Tuning a minibinder against an S51 peptidase

The target is a family S51 peptidase from Corynebacterium epidermidicanis, possibly a single domain of it: MLGSVDTVYVAGGETFDLLQVMHTSGAFEMLKDKVAAGLTYIGTSAGSVVAGPTIEHIAPMDSPEKAPDLHDYTGLSLVDACIVPHASGTIPAYPISVIEEIVAKFGERLPLQLLNDGQALLVEDGKATLI

The starting design is an 86-residue minibinder: DEEEKFVKKIIKRLKKNARRKVILFDWDSYKLTKLFFKFLKDYLNINVFLIHPDNDDGEYYFIYVNFDDDDDEYEVEFEEEDDDDD

This is the structural model for those sequences.
């Protein structure tokens, strides 16, 4: 099906549930293979988080308990950044204390990239630019 | 209108000749999704596979979008392709 498709757009939702669905549907390996072959990947919110090396860092913001059968938090590994979306601290569901917890627990070990409203990470031919 | 400016900023930065593009952001809305489809069609001449949650029910639709048949009404065509069968 994706042989004629140039782009995939992965919308938000709950990050752990999204990764689990990608595995059970077969989309996880398919997306990795297709992007390596040239498919453009667009992700927003949870769709941004799953594109990195792991989703473990997002646990304070999301709900691992919604994916109880998910034991491997390895992401699609399309970029070398662990995205922290909604990082302004002004969104009521994601106060600055949640962002600070993520940074405190994971910031020394993982390559966190905070994104605020109006920011995007562009990776083209392996080169990352924050805009 | 702010969503349109955001999408245009991203599209302007895309290098049409670059391979393996990954675009990650945090702003999630139906308006942004539709704007991306509108402007990606004009810039990249693409077909899109959309993975989208269904109205906050916690389910995900795998939607194949074909721009060739219907430019302004191509938003949703549910595709029941089973990725695990083969």

The site is built around paired strands. The binder's first strand runs between target Tyr41 to Gly43 and Leu121 to Val123, its second pairs with target Thr7 to Ala11, and its third lies against the helical surface around target Val21. All structures and binding outcomes here come from a prediction model, not from measurements. Each trial mutates the baseline, meaning the best binder so far.

Problem: Is Phe37Leu with Phe49Leu favourable or unfavourable for binding?

Solution: Favourable, by prediction, and both mutations enter the baseline. In the second strand, Leu49 keeps the backbone pairing and still touches target Leu2 and Val8, though not Val5. In the second helix, Leu37 lets go of target Tyr9. Neither ring seems necessary, but the contacts do not explain the gain.

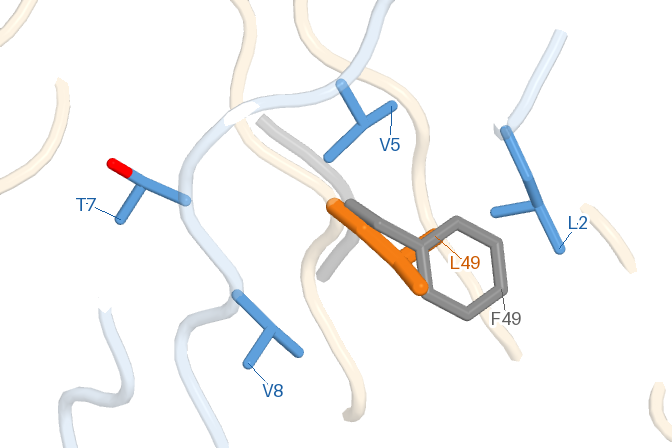
Phe49Leu, with the old side chain gray, the new one orange, and target Leu2, Val5, Thr7 and Val8 blue. Each close-up shows one of several predicted models, with close polar atoms joined by dashes; the text goes by what most predictions agree on, which may be fewer bonds.

Problem: True or false: the Phe6Leu, Phe36Leu variant binds less tightly than the baseline.

Solution: True, it is predicted to bind less tightly, so the baseline stays. In the first helix, Leu6 keeps target Gly118 and Ala120 but loses Gln119, while binder Lys9 and Arg13 also lose contacts. Leu36 keeps target Tyr9 and adds Ile42. A looser first helix may be the cost.

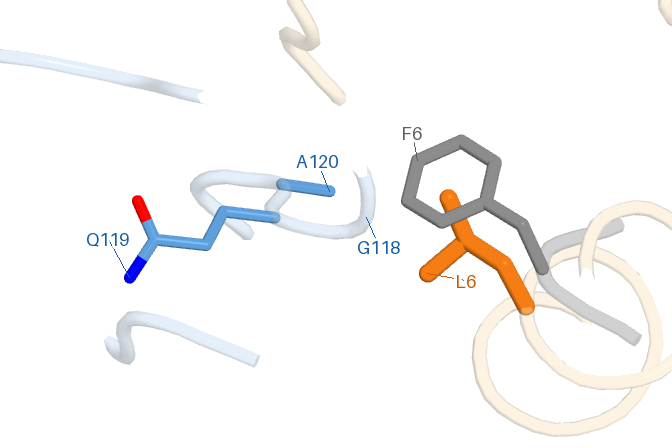
Phe6Leu beside target Gly118, Gln119 and Ala120.

Problem: What affinity change is expected from Arg20Leu, Thr33Glu and Ile51Arg?

Solution: A large predicted decrease, and the set is dropped. Binder Ile51 rests against target Val8 and Val10 and pairs with the backbone of Tyr9 and Ala11. Arg51 keeps none of this, and the pose shifts. Leu20 finds target Leu122 and Glu33 hydrogen-bonds to target Tyr9, but a charge in a nonpolar strand position plausibly outweighs both.

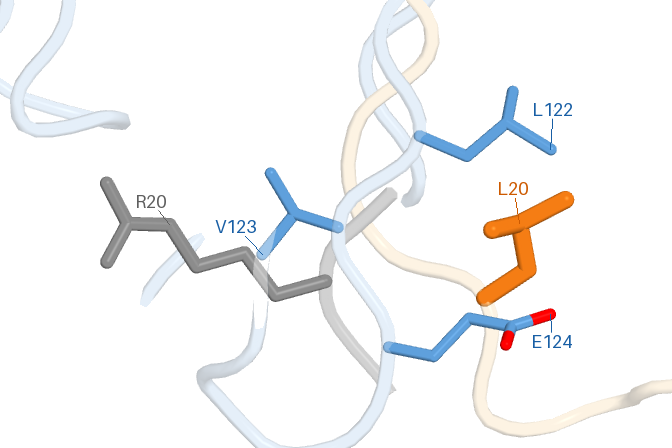
Arg20Leu near target Leu122, Val123 and Glu124, with the old binder laid onto the new pose.

Problem: Do Trp27Phe, Ile46Arg and Pro53Arg enhance affinity over the baseline?

Solution: Yes, modelled affinity is enhanced, and all three carry forward. Loop residue Arg46 stays against target Asp6 and adds hydrogen bonds to Thr7 and Thr40, which an isoleucine side chain cannot make. Phe27 keeps its backbone bond to target Thr44 and reaches Asp117 and Gly118. Arg53 retains target Gly13 but loses Ala11 and Gly12, and sits near the like charge of target Lys66. Binder Lys21 also gains a salt bridge to target Glu124. The new polar bonds may help, though no mutation is isolated.

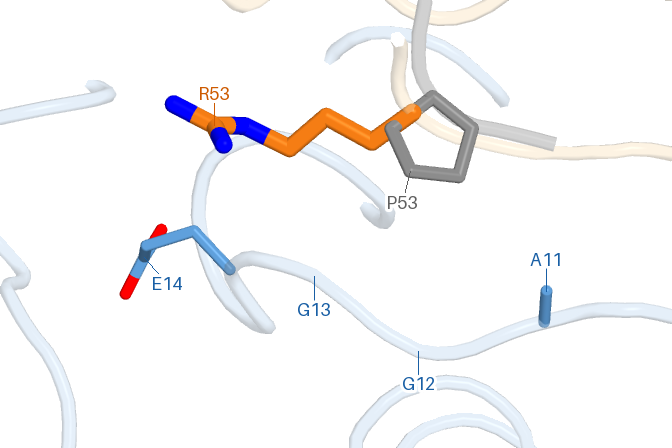
Pro53Arg beside target Ala11 through Glu14.

Problem: Is Val48Leu with Tyr60Gly favourable or unfavourable?

Solution: Strongly unfavourable for predicted binding, so neither is kept. In the third strand, Tyr60 covers target Asp17, Leu18 and Val21 and hydrogen-bonds to the Glu14 backbone. Glycine gives all that up and tends to destabilise strands. It is the likelier cause, although the bulkier Leu48, now spreading from target Thr7 to Val8 and Tyr9, may contribute.

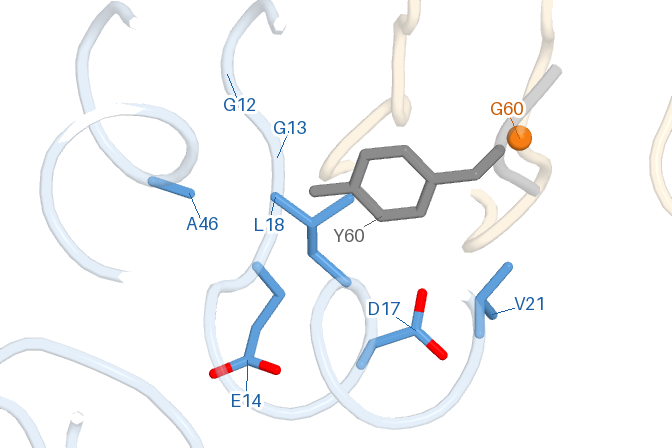
Tyr60Gly facing target Glu14, Asp17, Leu18 and Val21.

Problem: True or false: the Asn47Lys, His52Lys variant binds less tightly than the baseline.

Solution: False; it is predicted to bind more tightly and becomes the baseline. Lys47 loses target Ser4 but preserves the second strand's backbone bonds to target Asp6 and Thr7. Position 52 only grazes target Ala11 either way, and binder Phe67 gains target Met1. A positive charge might suit the nearby target Asp6, but the contacts give no clear explanation.

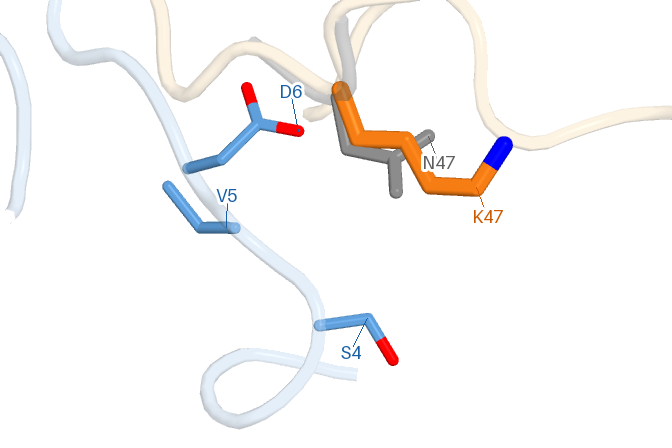
Asn47Lys beside target Ser4, Val5 and Asp6.

Problem: What affinity change is expected from Ile23Val and Leu24Gln?

Solution: A large computed decrease, and the baseline holds. In the first strand, Leu24 nestles among target Tyr41, Ser48, Ala51, Val79 and Ile83. Gln24 bonds to the target's Ser48 backbone but loses Tyr41, Ala51 and Val79, suggesting that an amide suits this mostly nonpolar pocket poorly. Val23 keeps its pairing and trades target Leu122 for Ile42.

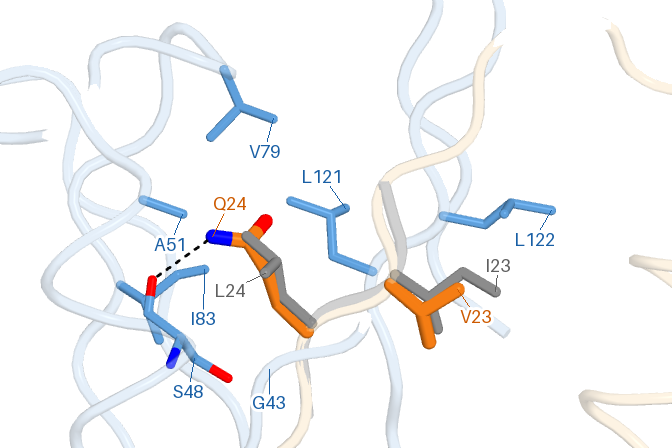
Ile23Val and Leu24Gln among target Ser48, Ala51, Val79, Ile83 and Leu122.

Problem: Do Arg20Ile, Thr33Gln and Leu50Val enhance affinity?

Solution: No, predicted affinity is greatly diminished, and none is kept. Loop residue Arg20 pairs with the backbone of target Gly38, whereas Ile20 leans on target Leu122. Positions 33 and 50 both still touch target Tyr9. The rearranged loop or a poorer fit around that tyrosine could be responsible.

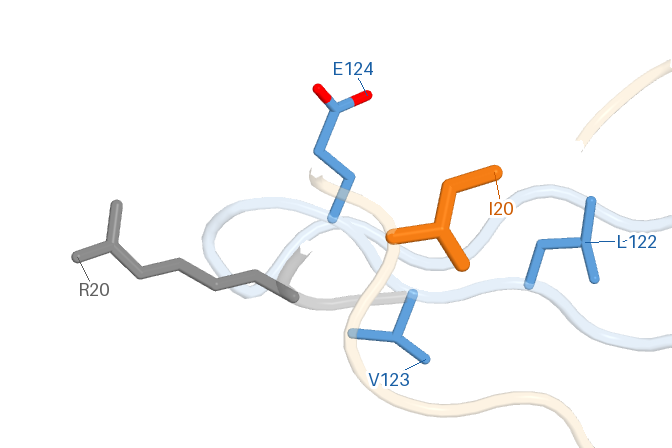
Arg20Ile near target Leu122, Val123 and Glu124, with the old binder laid onto the new pose.

Problem: Are Thr33Ile, Leu49Gln and Phe62Lys together favourable or unfavourable?

Solution: Strongly unfavourable in the model, so the baseline stays. The third strand's Phe62 lies across target Val21, Ser25 and Ala27, while Lys62 finds no lasting contact and binder Tyr60 loses part of its hold. Gln49 keeps its pairing but loses target Val5, and Ile33 remains on target Tyr9. Making nonpolar contact residues polar probably does the damage.

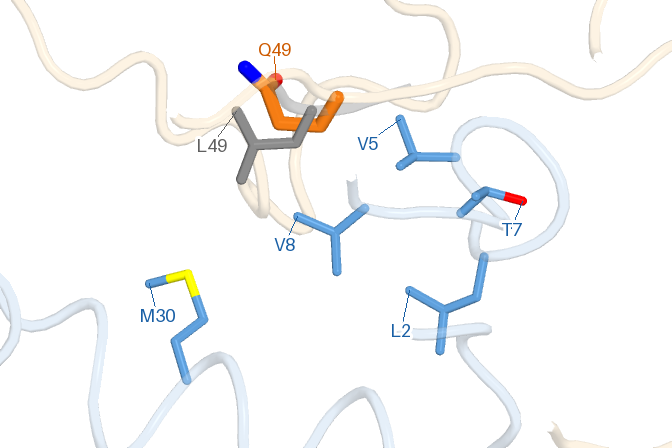
Leu49Gln among target Leu2, Val5, Thr7, Val8 and Met30.

Problem: True or false: the Lys9Arg, Asn66Pro variant binds less tightly than the baseline.

Solution: True, its computed binding is weaker, and it is set aside. Binder Arg9 hydrogen-bonds to the backbone of target Gly118, a residue the lysine only brushes. Binder position 66 has no stable contact either way, but neighbouring Phe67 loses target Met1, Ser4 and Val5. Proline may be redirecting that loop.

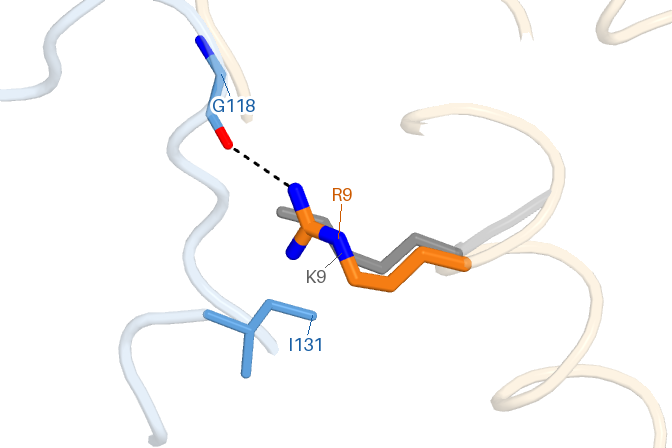
Lys9Arg near target Gly118 and Ile131.

Problem: What affinity change is expected from Asp28Thr and Asn45Tyr?

Solution: A large predicted decrease, so both loop mutations are dropped. Asp28 hydrogen-bonds to the backbone of target Gly12 and touches Thr44. Thr28 does neither, and binder Phe25 and Phe27 lose their backbone bonds to target Thr44. Tyr45 gains contact with target Asp6 and Thr7, apparently too little to offset the disrupted network.

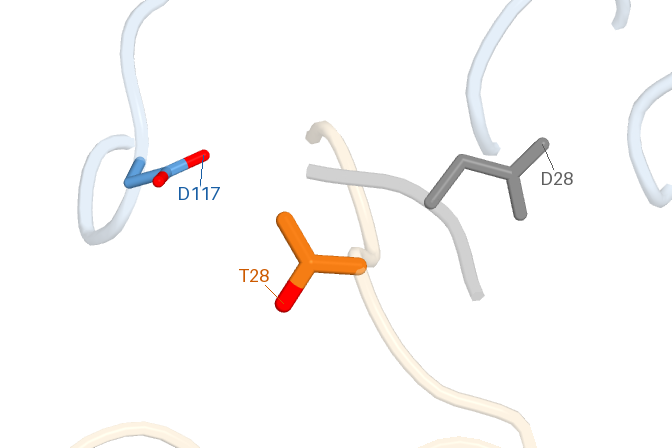
Asp28Thr and target Asp117, with the old binder laid onto the new pose.

Problem: Do Phe25Leu and Arg53Thr enhance affinity?

Solution: No, modelled affinity falls sharply, and the baseline holds. Leu25 preserves the first strand's pairing but loses target Tyr9 and Ile42, along with the backbone bond to Thr44. Thr53 exchanges target Gly13 for Gly12 and Leu18, while binder Tyr60 loses that same leucine. Either mutation could account for the fall.

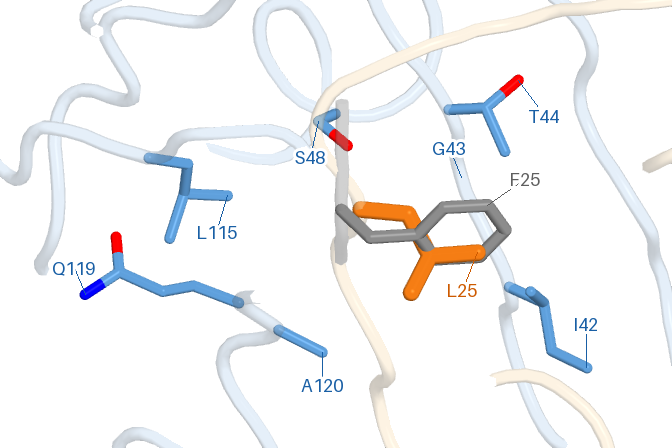
Phe25Leu among target Ile42, Gly43, Thr44, Ser48 and Ala120.

Problem: Is Leu14His with Leu50Ala favourable or unfavourable?

Solution: Strongly unfavourable by prediction, and neither is kept. Ala50 scarcely reaches target Tyr9, which leucine rests against, and binder Asp28 loses target Gly12 and Thr44. Position 14 in the first helix makes only glancing contact before and after. Lost cover on the tyrosine is a plausible cause, though histidine might also disturb the binder's fold.

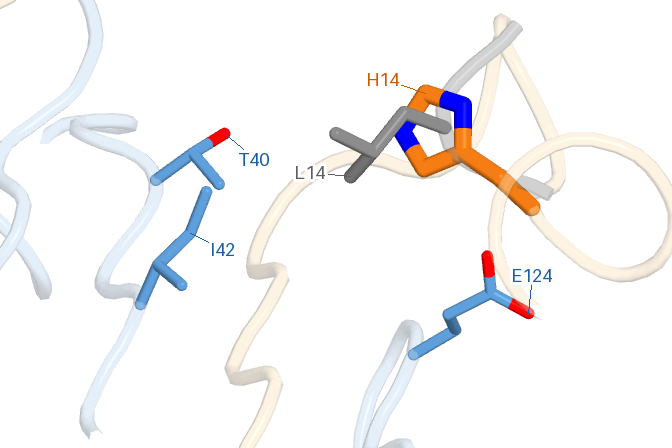
Leu14His near target Thr40, Ile42 and Glu124.

Problem: True or false: the Val48Leu, Ile51Thr variant binds less tightly than the baseline.

Solution: True, it is predicted to bind far less tightly and is discarded. The model cannot place this variant reliably, so its contacts are unknown. Threonine would bring a hydroxyl to where Ile51 meets target Val8 and Val10, which may be costly. However, Val48Leu, beside target Thr7, also appears in an earlier large loss.

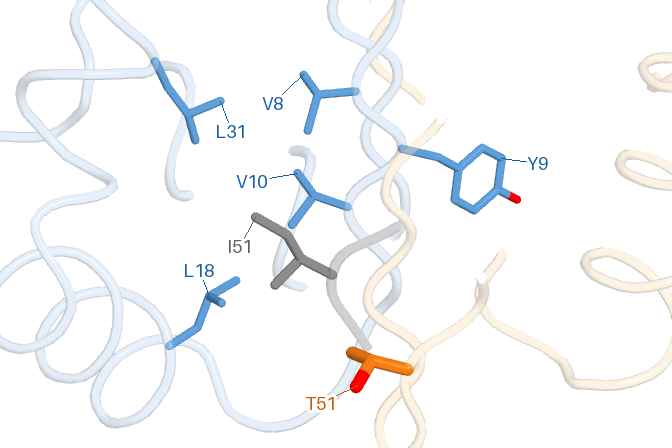
Ile51Thr near target Val8, Tyr9 and Val10, with the variant laid onto the earlier design's pose.

Problem: What affinity change is expected from Phe25Met and Phe27Tyr?

Solution: None to speak of in the prediction, so the baseline stays. Met25 keeps its pairing with target Gly43 and Ser45 but loses Tyr9, Ile42 and Ala120. Tyr27 only skims target Thr44, while binder Asp26 and Asp28 gain possibly compensating hydrogen bonds to target His86 and Thr44. Losing the ring's contacts therefore seems insufficient to explain the earlier Phe25Leu, Arg53Thr result.

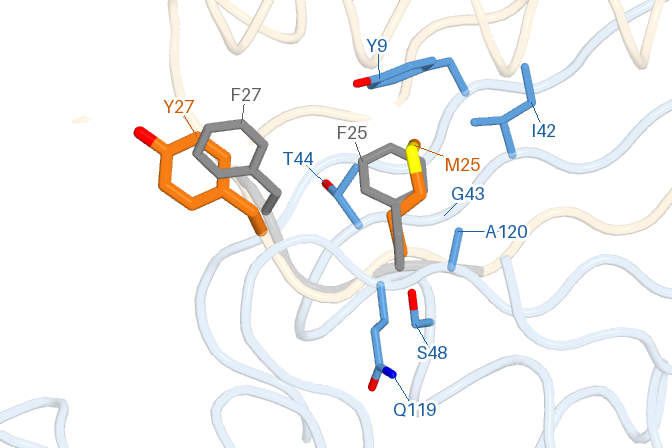
Phe25Met and Phe27Tyr near target Tyr9, Ile42, Thr44 and Ala120.

Problem: Do Arg53Tyr and Tyr64Trp enhance affinity?

Solution: No, predicted affinity is diminished, and both are dropped. Tyr53 touches target Gly13 as arginine does. In the third strand, Tyr64 sits against target Met1, Leu2 and Val5, whereas Trp64 merely grazes Val5, and binder Phe67 loses target Met1. The larger ring may fit this corner poorly.

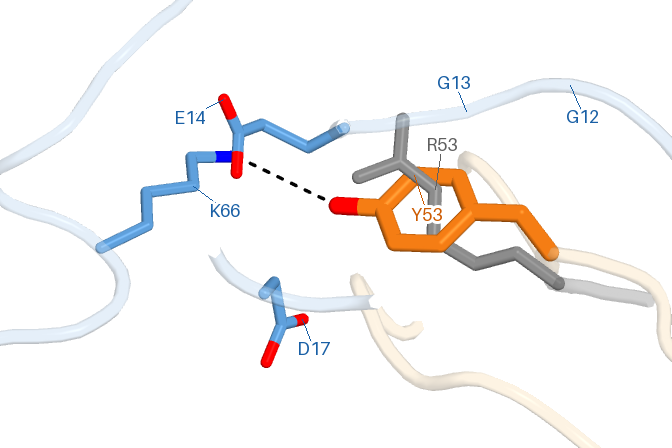
Arg53Tyr near target Gly12, Gly13, Glu14, Asp17 and Lys66.

The best design overall carries Trp27Phe, Phe37Leu, Ile46Arg, Asn47Lys, Phe49Leu, His52Lys and Pro53Arg. Its interface is confidently modelled, and it is predicted to bind far better than the start.

Its sequence is: DEEEKFVKKIIKRLKKNARRKVILFDFDSYKLTKLFLKFLKDYLNRKVLLIKRDNDDGEYYFIYVNFDDDDDEYEVEFEEEDDDDD

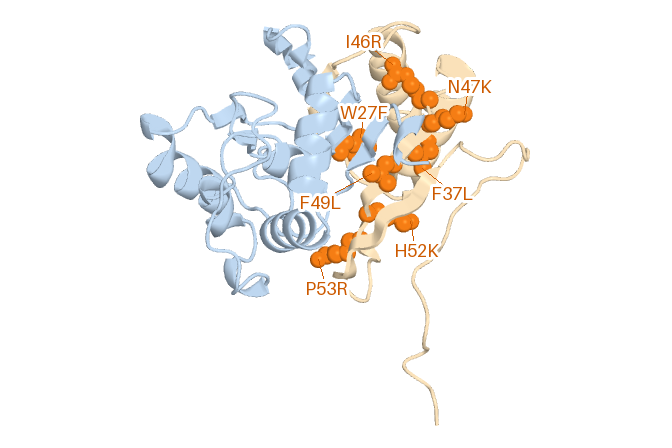
The final complex, with the target pale blue, the binder pale orange and side chains that differ from the start as orange spheres.

What does this target want from a binder? The predictions favour backbone pairing through binder positions 21 to 25 and 47 to 51, supported by nonpolar side chains: Leu24 in the pocket by target Val79, Leu49 and Ile51 around target Val8, and Leu50 on target Tyr9. Position 25 takes phenylalanine, or methionine when accompanied by Tyr27. They also favour aromatic cover from binder Tyr60, Phe62, Tyr64 and Phe67, and polar residues in the loops, notably Asp28 by target Gly12 and Arg46 by target Thr7 and Thr40.

Because every trial combines mutations, these preferences remain inferences. The predictions argue against polar or charged residues at binder positions 24, 49, 51 and 62, shrinking 50 or 60, enlarging 48 or 64, and proline at 66. Every replacement of binder Arg20 or Thr33 also accompanies a large predicted loss, so keeping both is the safer choice.